# Side-chain swaps in a minibinder against a Pasteurellaceae response regulator receiver domain

The target was a response regulator receiver domain protein from Pasteurellaceae. Its site spanned helices and adjoining loops, where hydrophobic side chains lay among charged ones.

Target sequence: MNKILIVEDQEEKRNEIEKFILSLDIKAEINNKTSLRGALKEISNNQSAYSLIILDMSLPSYDPSEDDINGGEPESFAGAEILSQMHLRHINIPTIVITQFSKFIGVNVEFKDLDKLFNSKYCDFYKGSIFYNSIDNKWKKELDQLISNLFLKEIN

Starting binder, 88 residues: SRELKRLLDAAEDIYQDLVAAEDSIESEDELRRAVRAAFRRIRDLLRREGASREDAYRVLLFAVVQIQARFNNPEAQGVKDEVMRELQ

The predicted pose of the binder on its target:
Amino acid sequence: MNKILIVEDQEEKRNEIEKFILSLDIKAEINNKTSLRGALKEISNNQSAYSLIILDMSLPSYDPSEDDINGGEPESFAGAEILSQMHLRHINIPTIVITQFSKFIGVNVEFKDLDKLFNSKYCDFYKGSIFYNSIDNKWKKELDQLISNLFLKEIN
Amino acid sequence: SRELKRLLDAAEDIYQDLVAAEDSIESEDELRRAVRAAFRRIRDLLRREGASREDAYRVLLFAVVQIQARFNNPEAQGVKDEVMRELQ
Repeated sequence: MNKILIVEDQEEKRNEIEKFILSLDIKAEINNKTSLRGALKEISNNQSAYSLIILDMSLPSYDPSEDDINGGEPESFAGAEILSQMHLRHINIPTIVITQFSKFIGVNVEFKDLDKLFNSKYCDFYKGSIFYNSIDNKWKKELDQLISNLFLKEIN
Repeated sequence: SRELKRLLDAAEDIYQDLVAAEDSIESEDELRRAVRAAFRRIRDLLRREGASREDAYRVLLFAVVQIQARFNNPEAQGVKDEVMRELQ
């Protein structure tokens, strides 16, 4: 059984990713987290449980509460903090970033630069970045390829 | 590249000094000054190492990503642009 963590606050995107992964011919158990703090706590407490992390860059800092219904404003690079903490703590769970480029307001970062930086710094666990566009299905093909490469290597 | 990774690792030490100082930063003005100081240290590192303009850009951009991810600081992009102009 392959335990997969999806870190994504947008319900529609999260459900599409989950539905797609479950449609693949793999034995998968999927857990979800929707915030930076929620994801860091789950990863830290369950370091050896997960075979894969699917990670969005833009996340609220904490889970919604009565005092803050949204859990705070989404932060464009909250996912990068998760990668940084995994690196510092030597948590080498394979990680795929799925992100919408339009969420990087306030910085002039292109998708290809982000991928190159993460490959350079986090090579021990970073497996790639996928651009998510709800209009086409290119992300599904890319995700299928990356997941297939990971689980084929694990079987062999 | 190997040179880019070496520069990113060296700049990581400067970023970690900023992270270590976080508990001592009590105001937005102190954070702004600390962020600017970190970028000036990275500038000096890049000059000392003779970094190509492309590698300098990428190292500074990574610092912006890290600082935004940790501190949500709105000035980091502008400070990066200032440092890039200073390296010309």

All structures and binding outcomes were predicted by computation, and none was measured. Each variant was made from, and compared with, the best design so far, called the parent.

## Leucine 4 to asparagine, lysine 5 to histidine, alanine 69 to valine and glutamine 77 to isoleucine

In binder helix 1, Leu4 rested on target Ser120 and Lys5 grazed it. Binder Ala69, in helix 3, met target Phe77 and Glu81, while Gln77, in helix 4, met target Val107. In this variant, predicted recognition of the target was far poorer. The binder could not be placed reliably, so no single swap could be blamed.

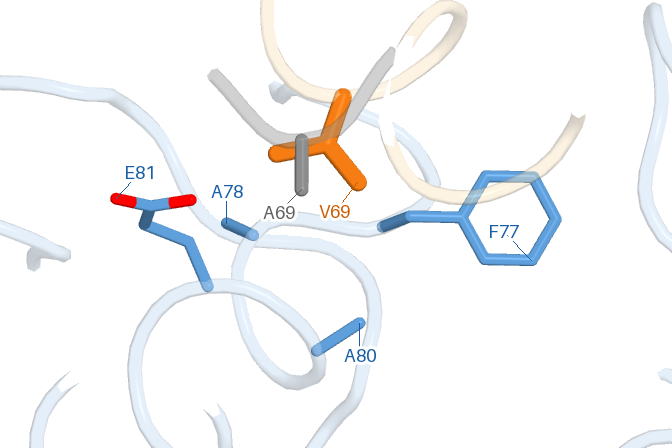
Alanine 69 to valine near target Phe77 and Glu81, with the old side chain gray, the new one orange and target residues blue. Throughout, dashed lines are the polar contacts of just the one model drawn; the discussion ignores those that don't recur across predictions.

## Serine 27 to aspartate, leucine 61 to aspartate, phenylalanine 62 to tyrosine and glutamine 77 to glycine

In binder helix 3, Leu61 covered target Val109, Asp113 and Leu117, and Phe62 covered target Leu117, Phe118, Lys121 and Tyr122. Binder Gln77 met target Val107, while loop residue Ser27 had no lasting contact. According to the structural model, the swaps greatly decreased binding. No dependable complex emerged; a carboxylate at 61, facing hydrophobic and acidic residues, was one plausible cause.

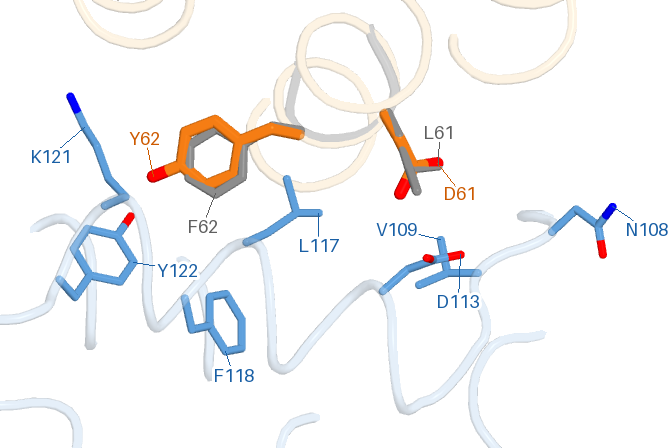
Leucine 61 to aspartate and phenylalanine 62 to tyrosine, overlaid on the parent's pose near target Val109, Asp113, Leu117 and Tyr122.

## Arginine 58 to tyrosine and phenylalanine 62 to methionine

The binder was changed in helix 3, where Arg58 lay against the like-charged target Lys116 and Phe62 occupied the patch around target Leu117. What followed for predicted binding was a large enhancement, and this variant became the parent.

Binder Tyr58 hydrogen-bonded to target Asp113 and lay against Asp113, Lys116 and Leu117. Met62 kept its predecessor's contacts except target Phe118. Binder Glu54 gained a salt bridge to target Lys116, and binder Lys5 and Leu8 reached target Cys123 and Ser120, respectively. Replacing charge repulsion with aromatic packing probably helped, although neither swap was tested alone.

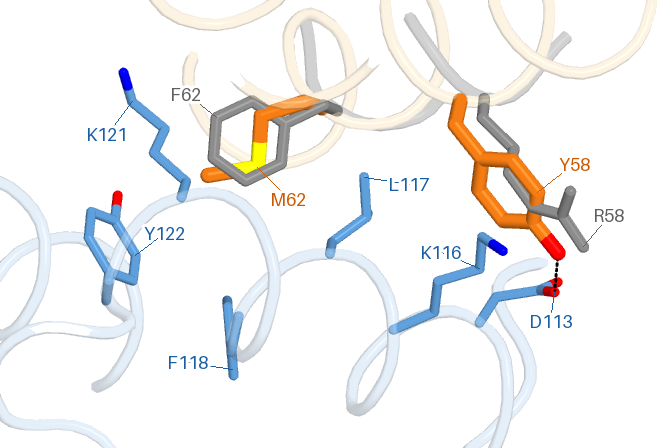
Arginine 58 to tyrosine and phenylalanine 62 to methionine beside target Asp113, Lys116, Leu117 and Tyr122.

## Glutamate 12 to aspartate and leucine 61 to lysine

Binder Glu12, in helix 1, formed a salt bridge with target Lys121, and Leu61 still covered target Val109, Asp113 and Leu117. With these swaps included, the binder was expected to underperform the parent by a wide margin. Its placement was uncertain, but the shorter acid may have lost reach, and lysine would have brought charge onto a largely hydrophobic patch.

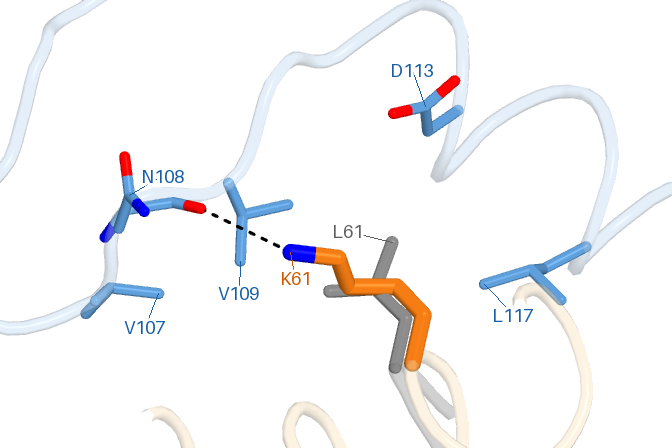
Leucine 61 to lysine near target Val109, Asp113 and Leu117.

## Leucine 8 to tyrosine and valine 64 to methionine

Binder Leu8, in helix 1, touched target Ser120 and Lys121, and Val64, in helix 3, touched target Val107. Against the parent, computed binding was about equivalent, and the swaps were not kept. Tyr8 added contact with target Leu117 and a hydrogen bond to Ser120, whereas Met64 only skimmed target Val107 and Val109. Binder Gln66 and Gln77 gained contacts while Leu4, Lys5 and Asp9 lost theirs, so the effects may have cancelled.

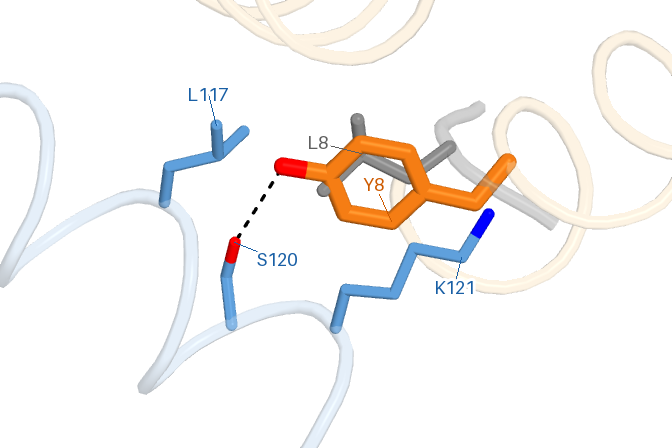
Leucine 8 to tyrosine beside target Leu117, Ser120 and Lys121.

## Leucine 8 to glutamate

Binder Leu8, resting on target Ser120 and Lys121, was next swapped alone. In the glutamate variant, modelled recognition was poorer. Glu8 hydrogen-bonded to target Ser120 and touched Lys121 without forming a salt bridge, and binder Lys5 left target Cys123. The hydrogen bond apparently did not repay the loss of nonpolar surface, which tyrosine had preserved.

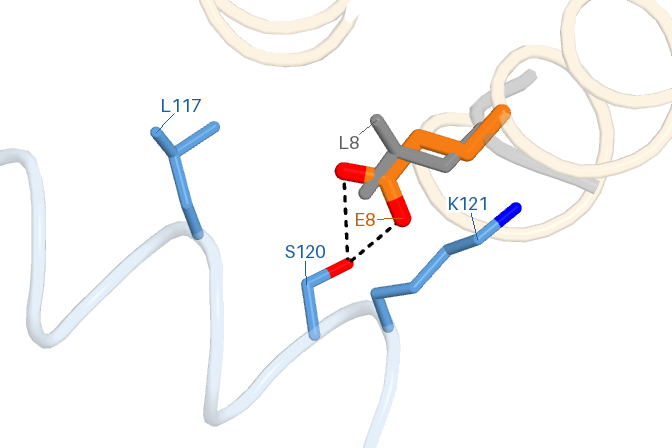
Leucine 8 to glutamate beside target Leu117, Ser120 and Lys121.

## Glutamine 66 to methionine

Binder Gln66, in helix 3, only brushed target Ser84, Lys121 and Tyr122. According to the structural model, methionine increased binding, and the swap was carried forward. Met66 settled against target Ala80 and Ser84. Binder Met62 reached target Phe118 and Val65 reached target Val109, although binder Glu12 lost its salt bridge. A flexible nonpolar chain probably fitted against these small residues better than an amide did.

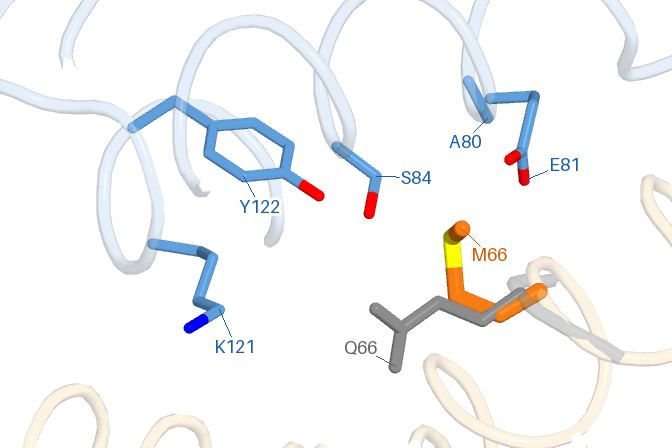
Glutamine 66 to methionine near target Ala80, Glu81 and Ser84.

## Lysine 5 to leucine and aspartate 9 to serine

The binder was changed in helix 1, where Lys5 lay on target Ser120 and Cys123 and Asp9 formed a salt bridge with target Lys121. The predicted consequence for binding was severe impairment. Leu5 made only glancing contact and Ser9 held none, although binder Tyr57 engaged target Asp113. A looser helix 1 was at most a partial explanation, since the Tyr8 variant had shed similar contacts without net cost.

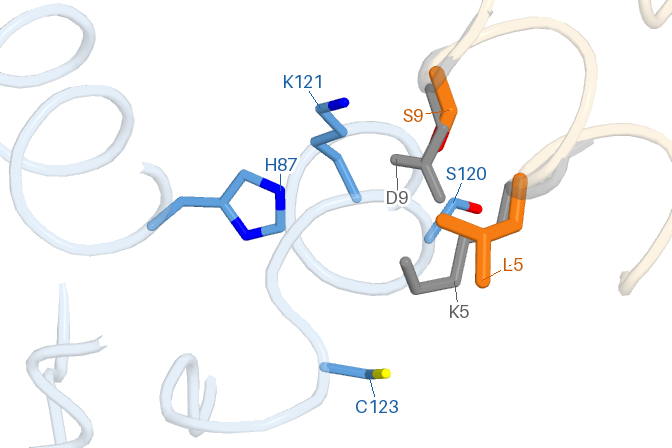
Lysine 5 to leucine and aspartate 9 to serine near target Ser120, Lys121 and Cys123.

## Tyrosine 58 to glutamate and alanine 69 to glycine

Binder Tyr58 spanned target Asp113, Lys116 and Leu117, and Ala69 touched target Phe77. As long as both swaps were present, the binder was predicted to fall far short of the parent. Glu58 formed a salt bridge with target Lys116 but gave up Asp113 and Leu117, and Gly69 scarcely reached target Phe77. The charge pair seemingly could not offset the lost packing, and glycine may also have destabilized helix 3.

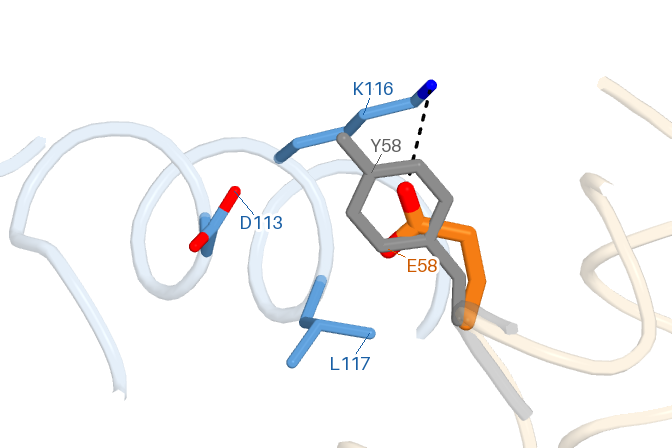
Tyrosine 58 to glutamate beside target Asp113, Lys116 and Leu117.

## Tyrosine 58 to lysine and valine 65 to tyrosine

Binder Tyr58 lay across target Lys116 and its neighbours, while Val65 sat among target Phe77, Val109 and Leu114. Relative to the parent, computed binding was much weaker. No reliable arrangement was found. Lysine may have restored repulsion with target Lys116, and tyrosine may have been too large for valine's space.

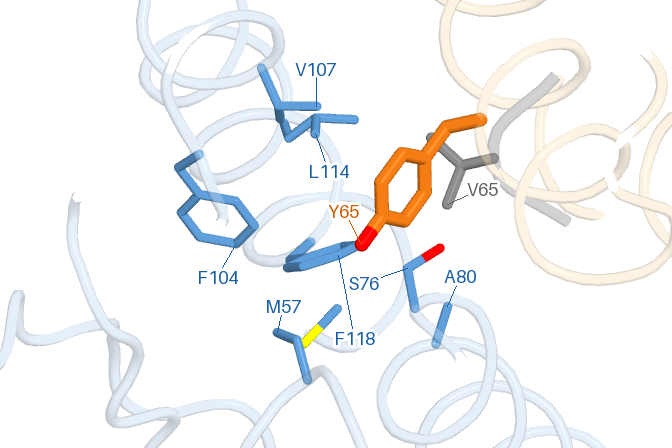
Valine 65 to tyrosine among target Ala80, Phe104, Val107, Leu114 and Phe118.

## Tyrosine 58 to lysine, methionine 62 to tyrosine, valine 65 to isoleucine and glutamine 77 to tyrosine

Binder Tyr58 and Val65 began with those same contacts. Met62 touched target Leu117, Phe118, Lys121 and Tyr122, and binder Gln77 touched target Val107. In this variant, predicted recognition was far poorer.

Lys58 placed its charge near target Lys116, and Tyr62 hydrogen-bonded to target Tyr122 but lost Phe118. Binder Ile65 kept only target Phe77, which the new Tyr77 merely grazed. Repulsion and reduced hydrophobic packing probably both contributed.

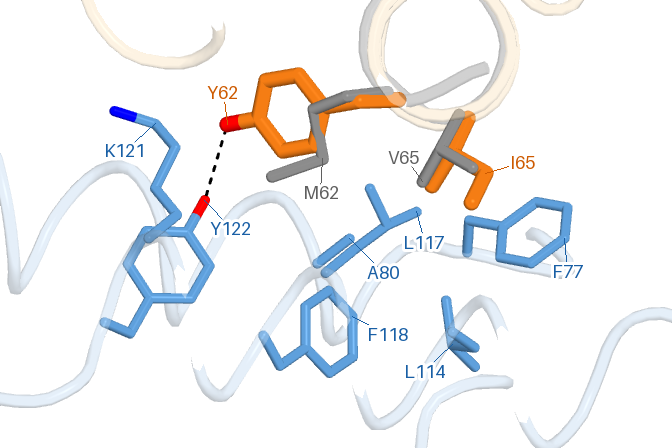
Methionine 62 to tyrosine and valine 65 to isoleucine near target Phe77, Leu117, Phe118 and Tyr122.

## Methionine 66 to glutamine and proline 74 to tyrosine

Binder Met66 rested on target Ala80 and Ser84, whereas Pro74, in a binder loop, had no stable contact. According to the structural model, the swaps decreased binding. Gln66 lost the close fit, Tyr74 only brushed target Gly106, and binder Val65 left target Val109, although binder Glu12 regained its salt bridge. This agreed with the earlier benefit of methionine, though removing proline may also have mattered.

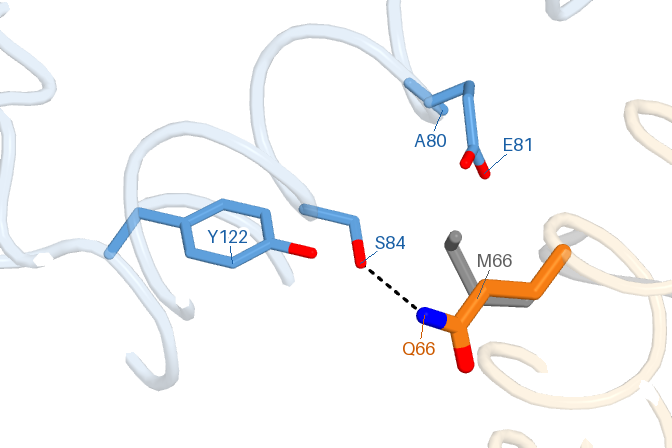
Methionine 66 to glutamine near target Ala80, Ser84 and Tyr122.

## Tyrosine 58 to tryptophan

The binder was changed only at Tyr58, which covered target Asp113, Lys116 and Leu117. Essentially no net effect on predicted binding followed, and tyrosine was retained. Trp58 covered the same residues, and binder Glu12 gained polar contacts with target Ser84 and Lys121. An aromatic face thus appeared to matter more here than the tyrosine hydroxyl.

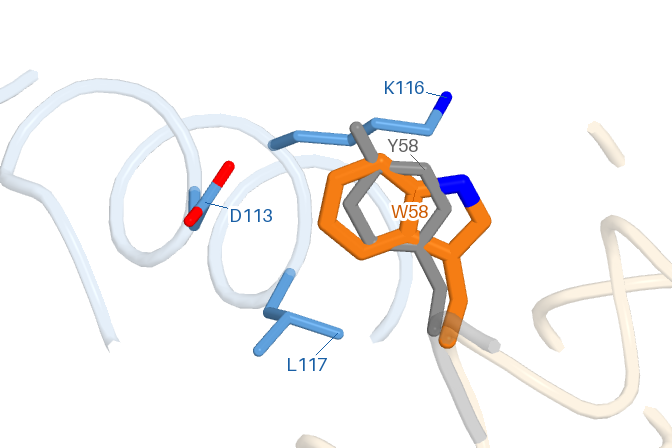
Tyrosine 58 to tryptophan beside target Asp113, Lys116 and Leu117.

## Glutamate 12 to glutamine and tyrosine 57 to lysine

Binder Glu12 leaned on target Lys121, and Tyr57, in helix 3, lightly touched target Asp113. With both swaps included, the binder was expected to underperform the parent. Gln12 kept its contact and added a hydrogen bond to target Ser84, while binder Lys57 remained marginal. The contacts did not explain the decline, though a more positive binder may have suited the target's lysines less well.

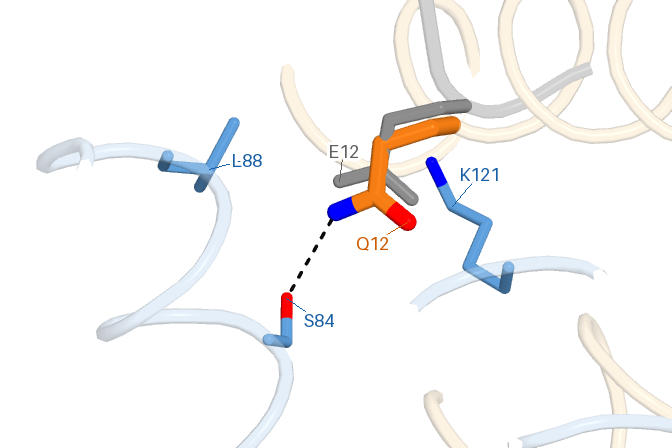
Glutamate 12 to glutamine near target Ser84, Leu88 and Lys121.

## Glycine 50 to arginine

Binder Gly50 lay in a loop without persistent target contact. Compared with the parent, modelled binding was about equivalent, and the swap was not adopted. Binder Tyr58 lost its packing against target Asp113, but Arg50 itself stayed clear of the interface, which probably explained the neutral result.

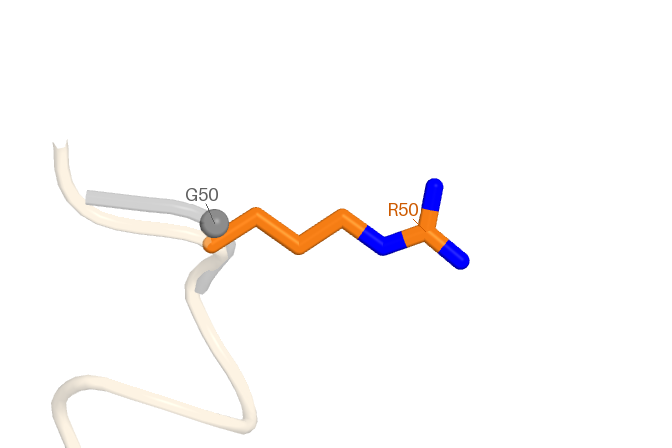
Glycine 50 to arginine, with no target residue near enough to be drawn.

## Serine 1 to threonine, leucine 61 to methionine, valine 64 to glutamine and arginine 70 to lysine

Binder Ser1, at the chain's start, grazed target Ser120. In binder helix 3, Leu61 covered target Val109, Asp113 and Leu117, Val64 met target Val107, and Arg70 formed a salt bridge with target Glu81. In this variant, computed recognition was much poorer.

Thr1 and Met61 preserved the earlier contacts, but Gln64 and Lys70 hardly reached the target, and binder Lys5, Met62 and Gln68 lost some packing. Loss of the salt bridge and a polar group beside target Val107 were plausible causes, though neither was isolated.

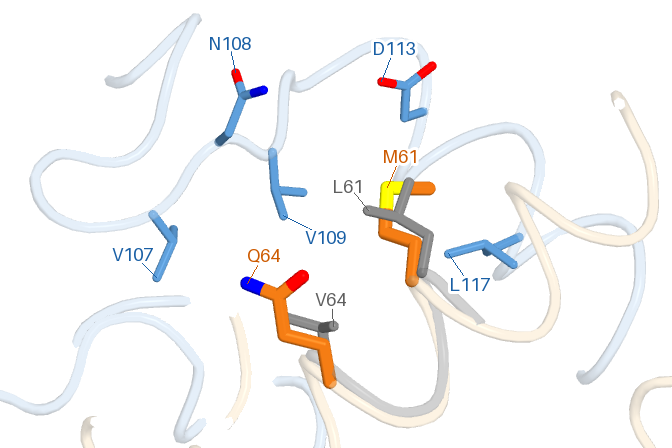
Leucine 61 to methionine and valine 64 to glutamine near target Val107, Val109 and Leu117.

## Glycine 50 to arginine, leucine 60 to alanine, methionine 62 to phenylalanine and glutamine 68 to valine

Binder Gly50, in its loop, and Leu60, in helix 3, had no lasting target contact. Met62 touched target Leu117, Phe118, Lys121 and Tyr122, and binder Gln68 touched target Phe77 and Val107. According to the structural model, the swaps increased binding, and all were kept.

Arg50 and Ala60 stayed off the interface, Phe62 touched target Leu117 and Lys121, and Val68 touched target Phe77. Binder Leu8 gained target Leu117 as binder Tyr58 and Leu61 lost it, and binder Glu12 reached target Ser84 and Leu88. Nonpolar valine may have suited the target ring, or the helices may have resettled, but the contacts gave no clear explanation. Arg50 alone had been neutral.

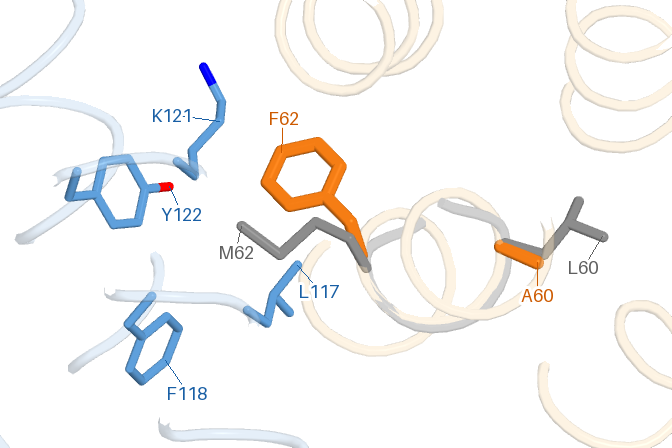
Methionine 62 to phenylalanine and leucine 60 to alanine, shown with target Leu117, Phe118, Lys121 and Tyr122.

## The resulting design and the target's preferences

This last variant was the best overall, with predicted binding far better than at the start. It carried Arg50, Tyr58, Ala60, Met66 and Val68, with position 62 back at its original phenylalanine.

Final binder sequence: SRELKRLLDAAEDIYQDLVAAEDSIESEDELRRAVRAAFRRIRDLLRRERASREDAYYVALFAVVMIVARFNNPEAQGVKDEVMRELQ

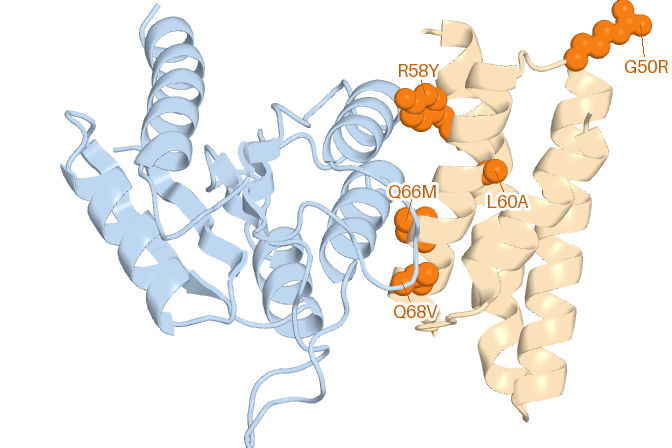
The final complex, with the target pale blue, the binder pale orange and side chains that differ from the start as orange spheres.

The predictions favored a largely nonpolar face on binder helix 3. Single swaps supported an aromatic residue at 58, against target Asp113 and Lys116, and methionine at 66, against target Ala80 and Ser84. Combined swaps suggested leucine at 61 against target Val109, phenylalanine or methionine at 62 against target Leu117, and compact nonpolar residues at 64, 65, 68 and 69 around target Val107 and Phe77. On helix 1, position 8 accommodated leucine or tyrosine.

Around this face, the favored design paired binder Asp9 and Glu12 with target Lys121, binder Glu54 with target Lys116, and binder Arg70 with target Glu81. The predictions disfavored glutamate at 8 and glutamine at 66. Less certainly, because other swaps accompanied them, they also disfavored charge at 58 or 61, tyrosine at 62, added bulk at 65, and removal of the charged side chains at the rim.